# Design review: a nanobody against a Bacillota cupin

Target, a cupin from Bacillota: MELTIVRAIPPEIEIPAREEFKDARKVQGGTISVCRNAVLIESSGRFKRFSDAKEYIRIDAGEGHFKWKRGELPFSAGDLFFADALEEYDFYGTGIFLIVKAQS

Starting nanobody (VHH), numbered sequentially along the chain: DVQLVESGGGLVQPGGSLRLSCAASESTFSNYAMAWYRQGPGEQRELVAVIFTLGDTKYADSVKGRFTISRDNAKNMVYLLMSNLRPEDTAVYYCNRFGGGPWGQGTQVTVSS

The two are predicted to dock like this:
């Protein structure tokens, strides 16, 4: 269960255009919108996510830190991460996150 | 592309109030979190307030309790109601999508006695 900094999302993974994310829903800690293999999250302070998938996380706005079972890692806008089945983890901060499953 | 036009700035005395407006040109406005930023003399542009797509808000600590962000998605408008203004609030104020994009000219707010 690792969270690592990466330089790019593999080009074979399709990322929906921002305009394709519609019908956002309110959830605990923010807002979520799903489009195909991707999730767009708005966090107003703390957002808890559970996922056992391999996924890329792109920080589109804001700053803060992740916290999960094994550690803590800061983030800011423009950063890119790979999450290897972290299970339960938190985004601490105000931000917008794009999450794309690694299997296309 | 979204074009954003800020207005409503001016010169006010300390303790005064102003209401800034941001007009967006595109109908997709309601799908975006929107924000007000400000840039004081010789300073970096800083986040002042955010309003998310479903109405949640977040404020910089320096303006909490004094400023209120709001939006009218039907009119593609974002507002910043500023109360109890202080000299340190003097800045050019910009609206944009939260996370940025092309910047407009902004609107000057000057708080001086």
């Amino acid at each position: 269960m690792e969270l690592t900094i990466v330089r790019a999302i593999p080009p074979e993974i399709e990322i929906p255009a921002r305009e394709e994310f519609k019908d956002a829903r309110k959830v605990q800690g923010g807002t979520i919108s799903v489009c195909r293999n991707a999730v767009l999250i708005e966090s107003s302070g703390r957002f808890k996510r559970f996922s056992d998938a391999k996924e890329y996380i792109r920080i589109d706005a804001g700053e803060g830190h992740f916290k999960w079972k094994r550690g803590e890692l800061p983030f800011s806008a423009g950063d890119l991460f790979f999450a290897d089945a972290l299970e339960e983890y938190d985004f601490y901060g105000t931000g917008i996150f794009l999450i794309v499953k690694a299997q296309s | 592309d979204v074009q954003l036009v800020e207005s409503g700035g001016g010169l006010v005395q300390p303790g005064g109030s102003l209401r800034l407006s941001c007009a967006a040109s595109e109908s997709t406005f309601s799908n975006y979190a929107m924000a007000w930023y400000r840039q004081g003399p010789g300073e970096q542009r800083e986040l002042v307030a955010v309003i998310f797509t479903l109405g949640d808000t977040k404020y910089a600590d320096s303006v909490k309790g004094r400023f209120t962000i709001s939006r009218d998605n039907a009119k593609n408008m974002v507002y910043l109601l500023m109360s109890n203004l202080r000299p340190e609030d003097t800045a050019v104020y910009y609206c944009n999508r939260f996370g940025g994009g092309p910047w407009g000219q902004g609107t000057q707010v000057t708080v001086s006695s």

All structures and binding outcomes here came from computational predictions of the interface, and none was measured.

Candidate 1. F98Y added a hydroxyl to a CDR3 phenylalanine that lay against the target's A61, T94, G95 and I96. The mutation was predicted to be neutral, so the starting design remained the template, the best design so far and the basis for the next candidate. Y98 kept the same partners, and the binder's F52 gained contact with the target's I96. The ring apparently did the work, with the hydroxyl adding little.

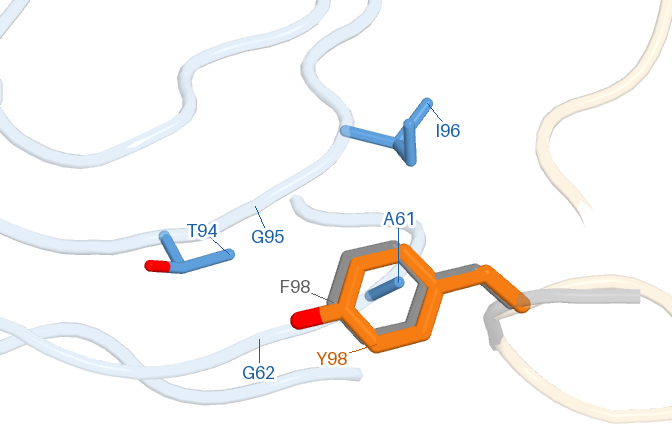
F98Y, with the old side chain in gray, the new one in orange, and target residues A61, G62, T94, G95 and I96 in blue. Only one of the repeated predictions is pictured each time, with dashes for its possible hydrogen bonds; the text counts only contacts that most of the models share.

Candidate 2. L54P replaced a CDR2 leucine that rested on the target's R25, K26 and T31. This candidate was expected to be a much weaker binder and was dropped. Its position on the target could not be modelled reliably. Proline lacks leucine's reach and constrains the backbone, either of which could have disrupted the fit.

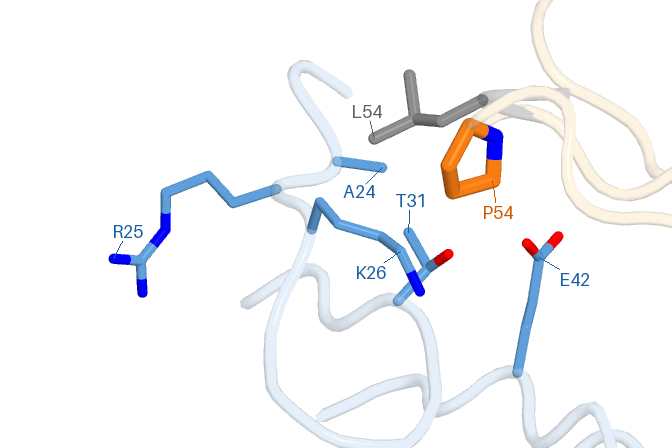
L54P overlaid on the template's pose, near target residues R25, K26 and T31.

Candidate 3. F52Q put an amide in place of the CDR2 ring that covered the target's E42, S44 and T94. The mutation was computed to be highly unfavorable, and the template stood. No convincing complex emerged. Although those target residues are polar, their carbon atoms offer packing surface, which probably suited a hydrophobic partner better than glutamine.

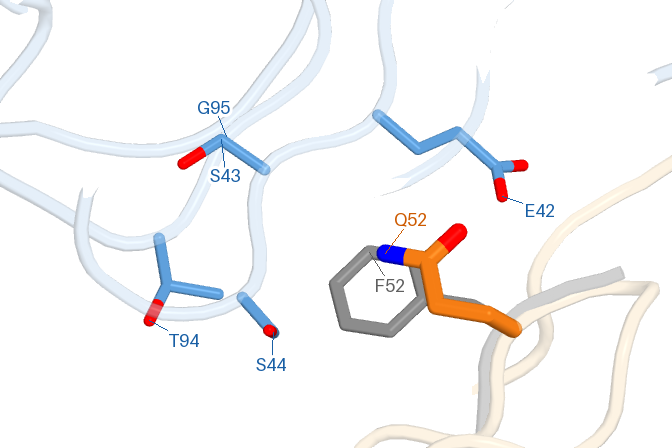
F52Q overlaid on the template's pose, beside target residues E42, S43, S44 and T94.

Candidate 4. L54D introduced a negative charge where leucine touched the target's R25, K26 and T31. It was predicted to impair binding severely and was not kept. The model gave no dependable binding geometry. Aspartate might seem a natural partner for arginine and lysine, but leucine was probably using their nonpolar portions, which a short carboxylate would cover poorly.

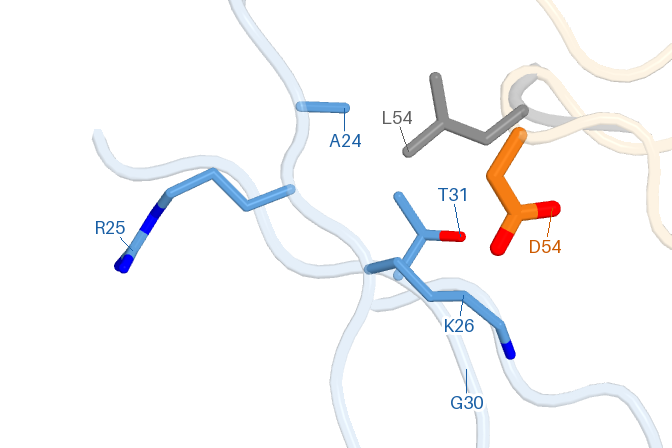
L54D overlaid on the template's pose, with target residues R25, K26 and T31.

Candidate 5. G99P changed a CDR3 glycine that only grazed the target's D60 and A61. The mutation was predicted to be deleterious, leaving the template unchanged. P99 settled against A61, and the binder's D56 reached the target's S44, but neighboring F98 lost its hold on the target's T94 and G95. Stiffening the loop seems to have cost more at the aromatic ring than the added contacts returned.

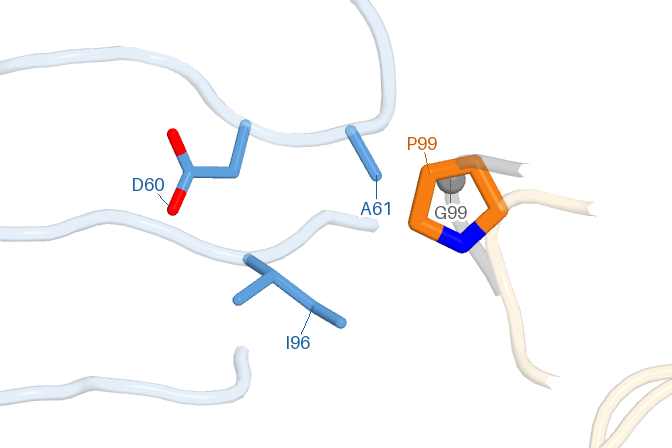
G99P beside target residues D60, A61 and I96.

Candidate 6. K58S shortened a CDR2 lysine that leaned on the target's T94. The candidate was expected to be a stronger binder and became the template. S58 still packed against T94 and now also hydrogen-bonded to it. Elsewhere, the binder's F52 gained the target's S43, and F98 gained the target's G62. Replacing a long, flexible side chain with a small hydroxyl-bearing one plausibly supplied a well-placed polar partner and let the surfaces sit closer.

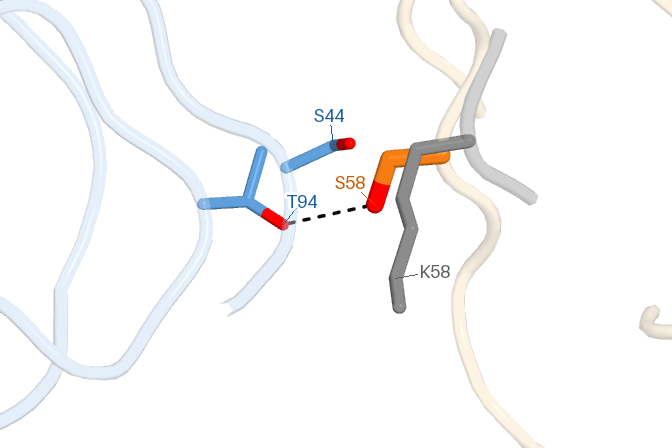
K58S with target residues S44 and T94.

Candidate 7. F98H exchanged the phenyl ring lying over the target's A61, G62, T94, G95 and I96 for an imidazole. The exchange was computed to be strongly unfavorable, and the K58S template was retained. The variant could not be placed with confidence. Histidine is aromatic, but it was likely too small and polar for a patch made largely of backbone and aliphatic groups.

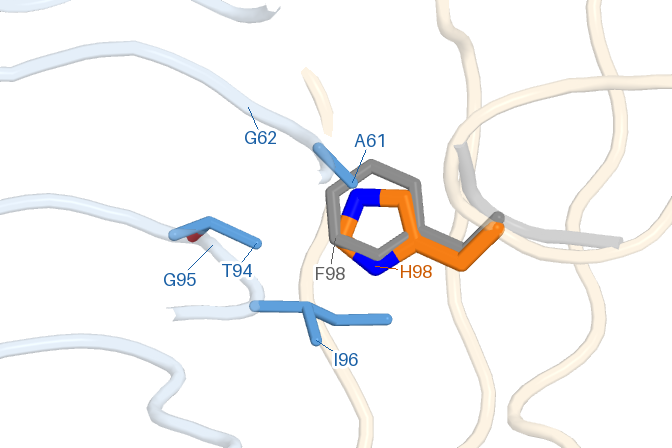
F98H overlaid on the template's pose, over target residues A61, G62, T94, G95 and I96.

Candidate 8. Y32D substituted aspartate for the CDR1 tyrosine that packed against the target's R18. This candidate was expected to be a weaker binder and was set aside. D32 formed a salt bridge with R18, but the backbone hydrogen bond between the binder's N31 and that arginine disappeared. The charge pair, probably exposed to water, did not appear to compensate for losing both the ring and the neighboring bond.

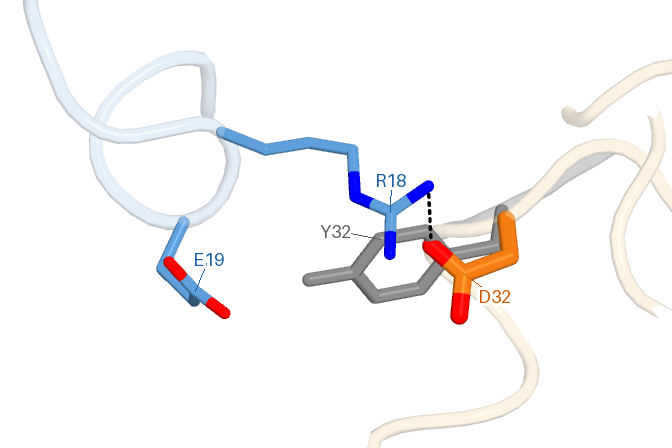
Y32D near target residues R18 and E19.

Candidate 9. F98L placed an aliphatic side chain where phenylalanine met the target's A61, G62 and T94 through I96. The mutation was predicted to be highly deleterious and was discarded. No trustworthy pose was found. Hydrophobicity alone seemed insufficient, perhaps because a broad, flat ring lies against glycine backbone better than a branched chain can.

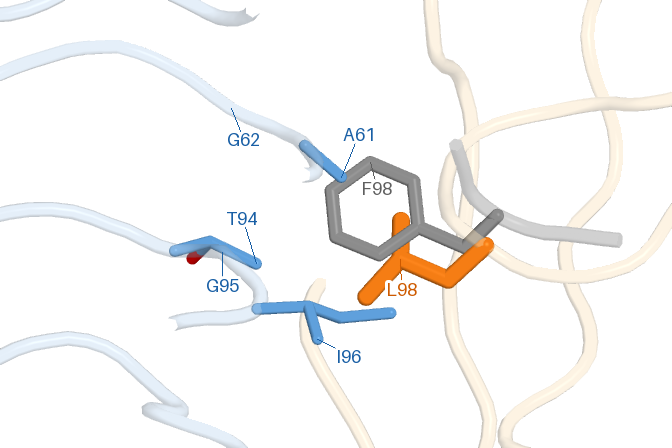
F98L with target residues A61, G62, T94, G95 and I96.

Candidate 10. F52P replaced the CDR2 ring that now contacted the target's E42, S43, S44 and T94. A much weaker binder was expected from this change, so the template carried on. The predicted complex was too uncertain to interpret. Proline is nonpolar, but it probably could not reach the same surface and may have distorted the start of the loop.

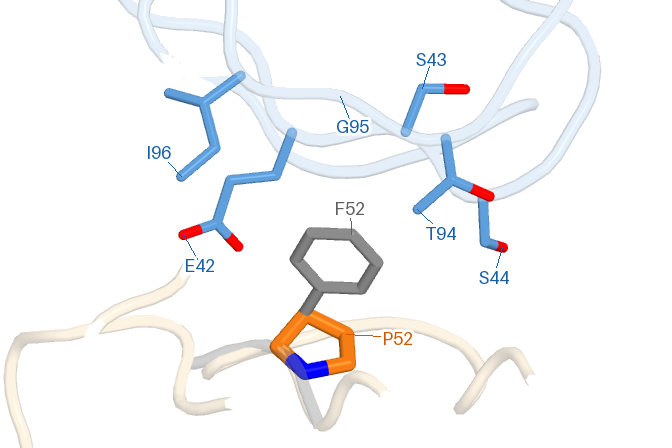
F52P overlaid on the template's pose, near target residues E42, S43, S44 and T94.

Candidate 11. L54S put a small polar residue in place of leucine, which in this template packed on the target's R25, K26 and T31 and made a backbone hydrogen bond to K26. It was computed to be very unfavorable and went no further. The binder had no well-defined placement. Serine could in principle make the same backbone bond, so the missing hydrophobic bulk was the likelier cause.

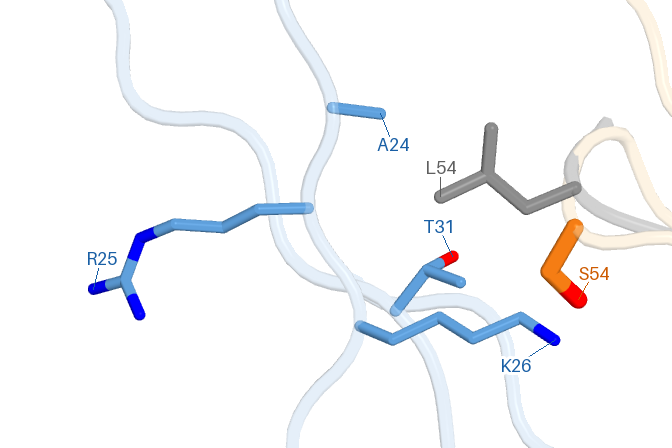
L54S overlaid on the template's pose, beside target residues A24, R25, K26 and T31.

Candidate 12. T53I altered a CDR2 threonine that lay against the target's E42 and hydrogen-bonded to it through both backbone and side chain. The mutation was predicted to impair binding greatly and was not adopted. Modelling yielded no credible arrangement. Isoleucine keeps threonine's branching but lacks the hydroxyl, so it likely left the glutamate without a partner while crowding it with extra carbon.

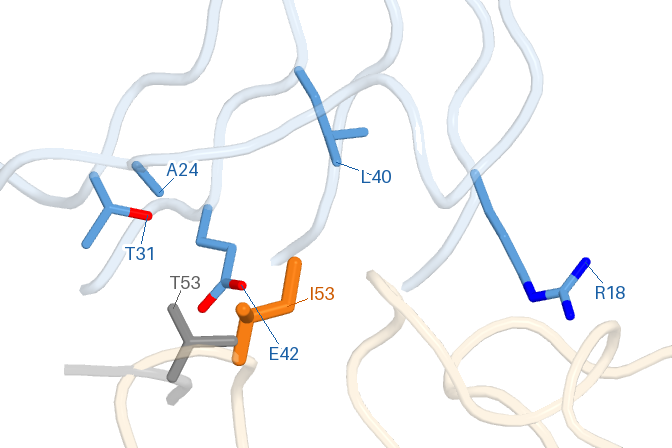
T53I among target residues R18, T31, L40 and E42.

Candidate 13. L54R brought a long, positive side chain to the leucine position facing the target's R25, K26 and T31. The effect was predicted to be severely deleterious, and the template did not change. The docking geometry remained unresolved. Repulsion from R25 and K26 may have contributed, but since aspartate and serine also fared badly, loss of leucine's fit was the simpler explanation.

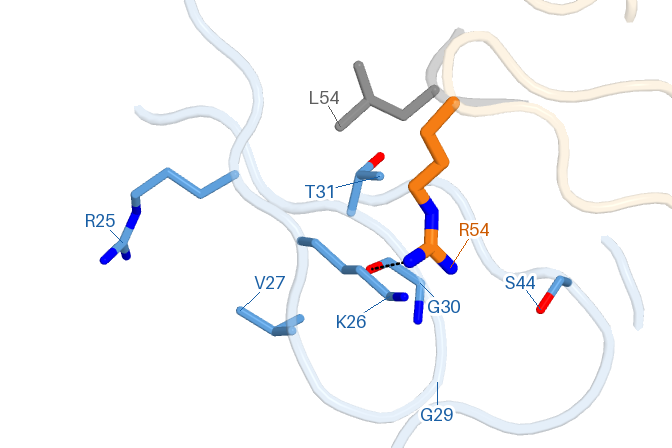
L54R with target residues R25, K26, G30 and T31.

Candidate 14. Y32R swapped the CDR1 ring resting on the target's R18 for an arginine. This candidate was expected to be a far weaker binder and was left behind. No reliable structure of the complex resulted. Like aspartate, arginine removed the aromatic face, and it also put like charges together, which may explain the larger penalty.

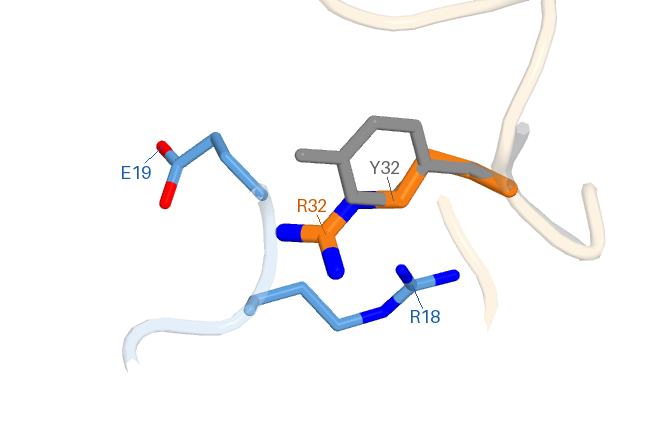
Y32R overlaid on the template's pose, near target residues R18 and E19.

Candidate 15. F98V reduced the CDR3 side chain spanning the target's A61, G62, T94, G95 and I96 to a valine. It was computed to be highly unfavorable and was not carried forward. The model could not settle on a binding mode. Valine was presumably too short to cover the patch, consistent with only tyrosine having matched phenylalanine here.

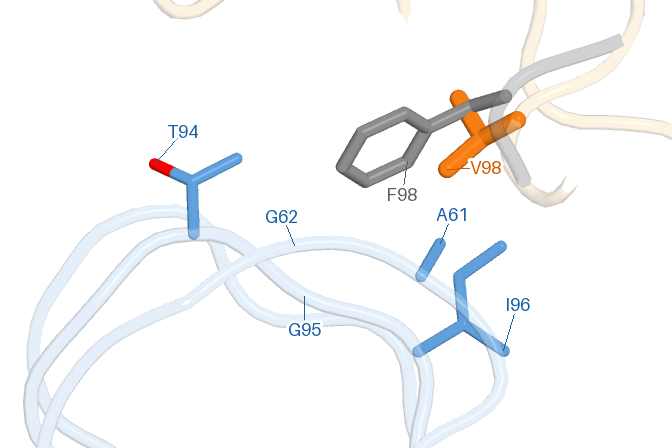
F98V overlaid on the template's pose, with target residues A61, G62, T94, G95 and I96.

Candidate 16. L54I moved the branch point of the side chain that packed on the target's R25, K26 and T31, at the residue whose backbone bonded to K26. The mutation was predicted to impair binding sharply, and the template held. I54 still touched K26 and T31 but lost R25 and the backbone bond. The binder's T53 also lost its hydrogen bonds and packing with the target's E42. Branching next to the backbone probably shifted the loop, suggesting that shape mattered here as well as hydrophobicity.

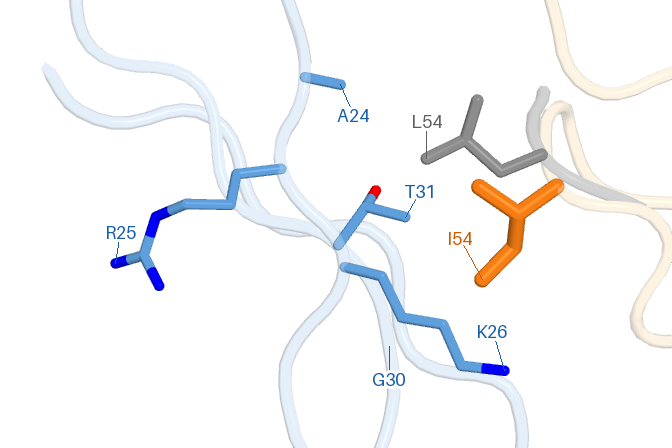
L54I beside target residues A24, R25, K26 and T31.

Candidate 17. F52L put leucine in place of the CDR2 ring contacting the target's E42, S43, S44 and T94. The mutation was predicted to be beneficial, and this candidate became the template. L52 kept E42, S43 and S44 but released T94, which the binder's V50 now touched. The binder's T53 no longer packed on E42, though its hydrogen bonds remained. Leucine may have preserved the nonpolar reach that glutamine and proline lacked while fitting more compactly than phenylalanine.

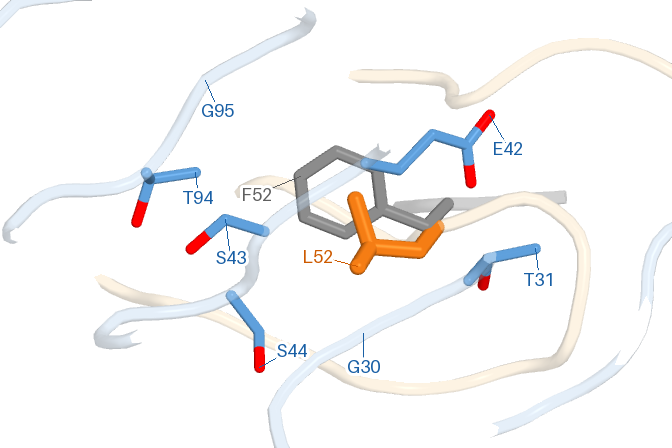
F52L with target residues E42, S43, S44 and T94.

The best design overall was candidate 17, which carried K58S and F52L. It had a confidently modelled interface and was expected to be a much stronger binder than the starting nanobody.

Final sequence: DVQLVESGGGLVQPGGSLRLSCAASESTFSNYAMAWYRQGPGEQRELVAVILTLGDTSYADSVKGRFTISRDNAKNMVYLLMSNLRPEDTAVYYCNRFGGGPWGQGTQVTVSS

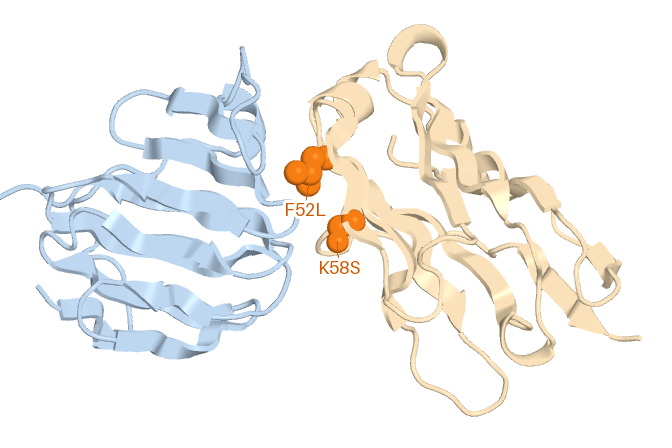
The final complex, with the target in pale blue, the binder in pale orange, and the side chains changed by F52L and K58S as orange spheres.

Against this target, the predictions favored a closely fitted CDR2 supported by aromatic residues in CDR1 and CDR3. In CDR2, they favored leucine at 52 against the target's E42 to S44, threonine at 53 hydrogen-bonding to E42, and specifically leucine at 54 against A24 to K26 and T31. The small hydroxyl-bearing serine was preferred over lysine at 58, opposite the target's T94. Binder position 98 needed phenylalanine or tyrosine over the target's A61, G62 and T94 to I96, and position 32 did best with tyrosine against the target's R18. The binder's D56 salt bridge to K26, N31 backbone bond to R18 and V50 contact with T94 completed the modelled interface, although those positions were never varied.

The predictions argued against proline at binder positions 52, 54 and 99, glutamine at 52, isoleucine at 53 or 54, polar or charged residues at 54, and smaller side chains at 98. They also disfavored trading existing packing for an opposite charge at 32 or 54, even beside the target's arginines and lysine.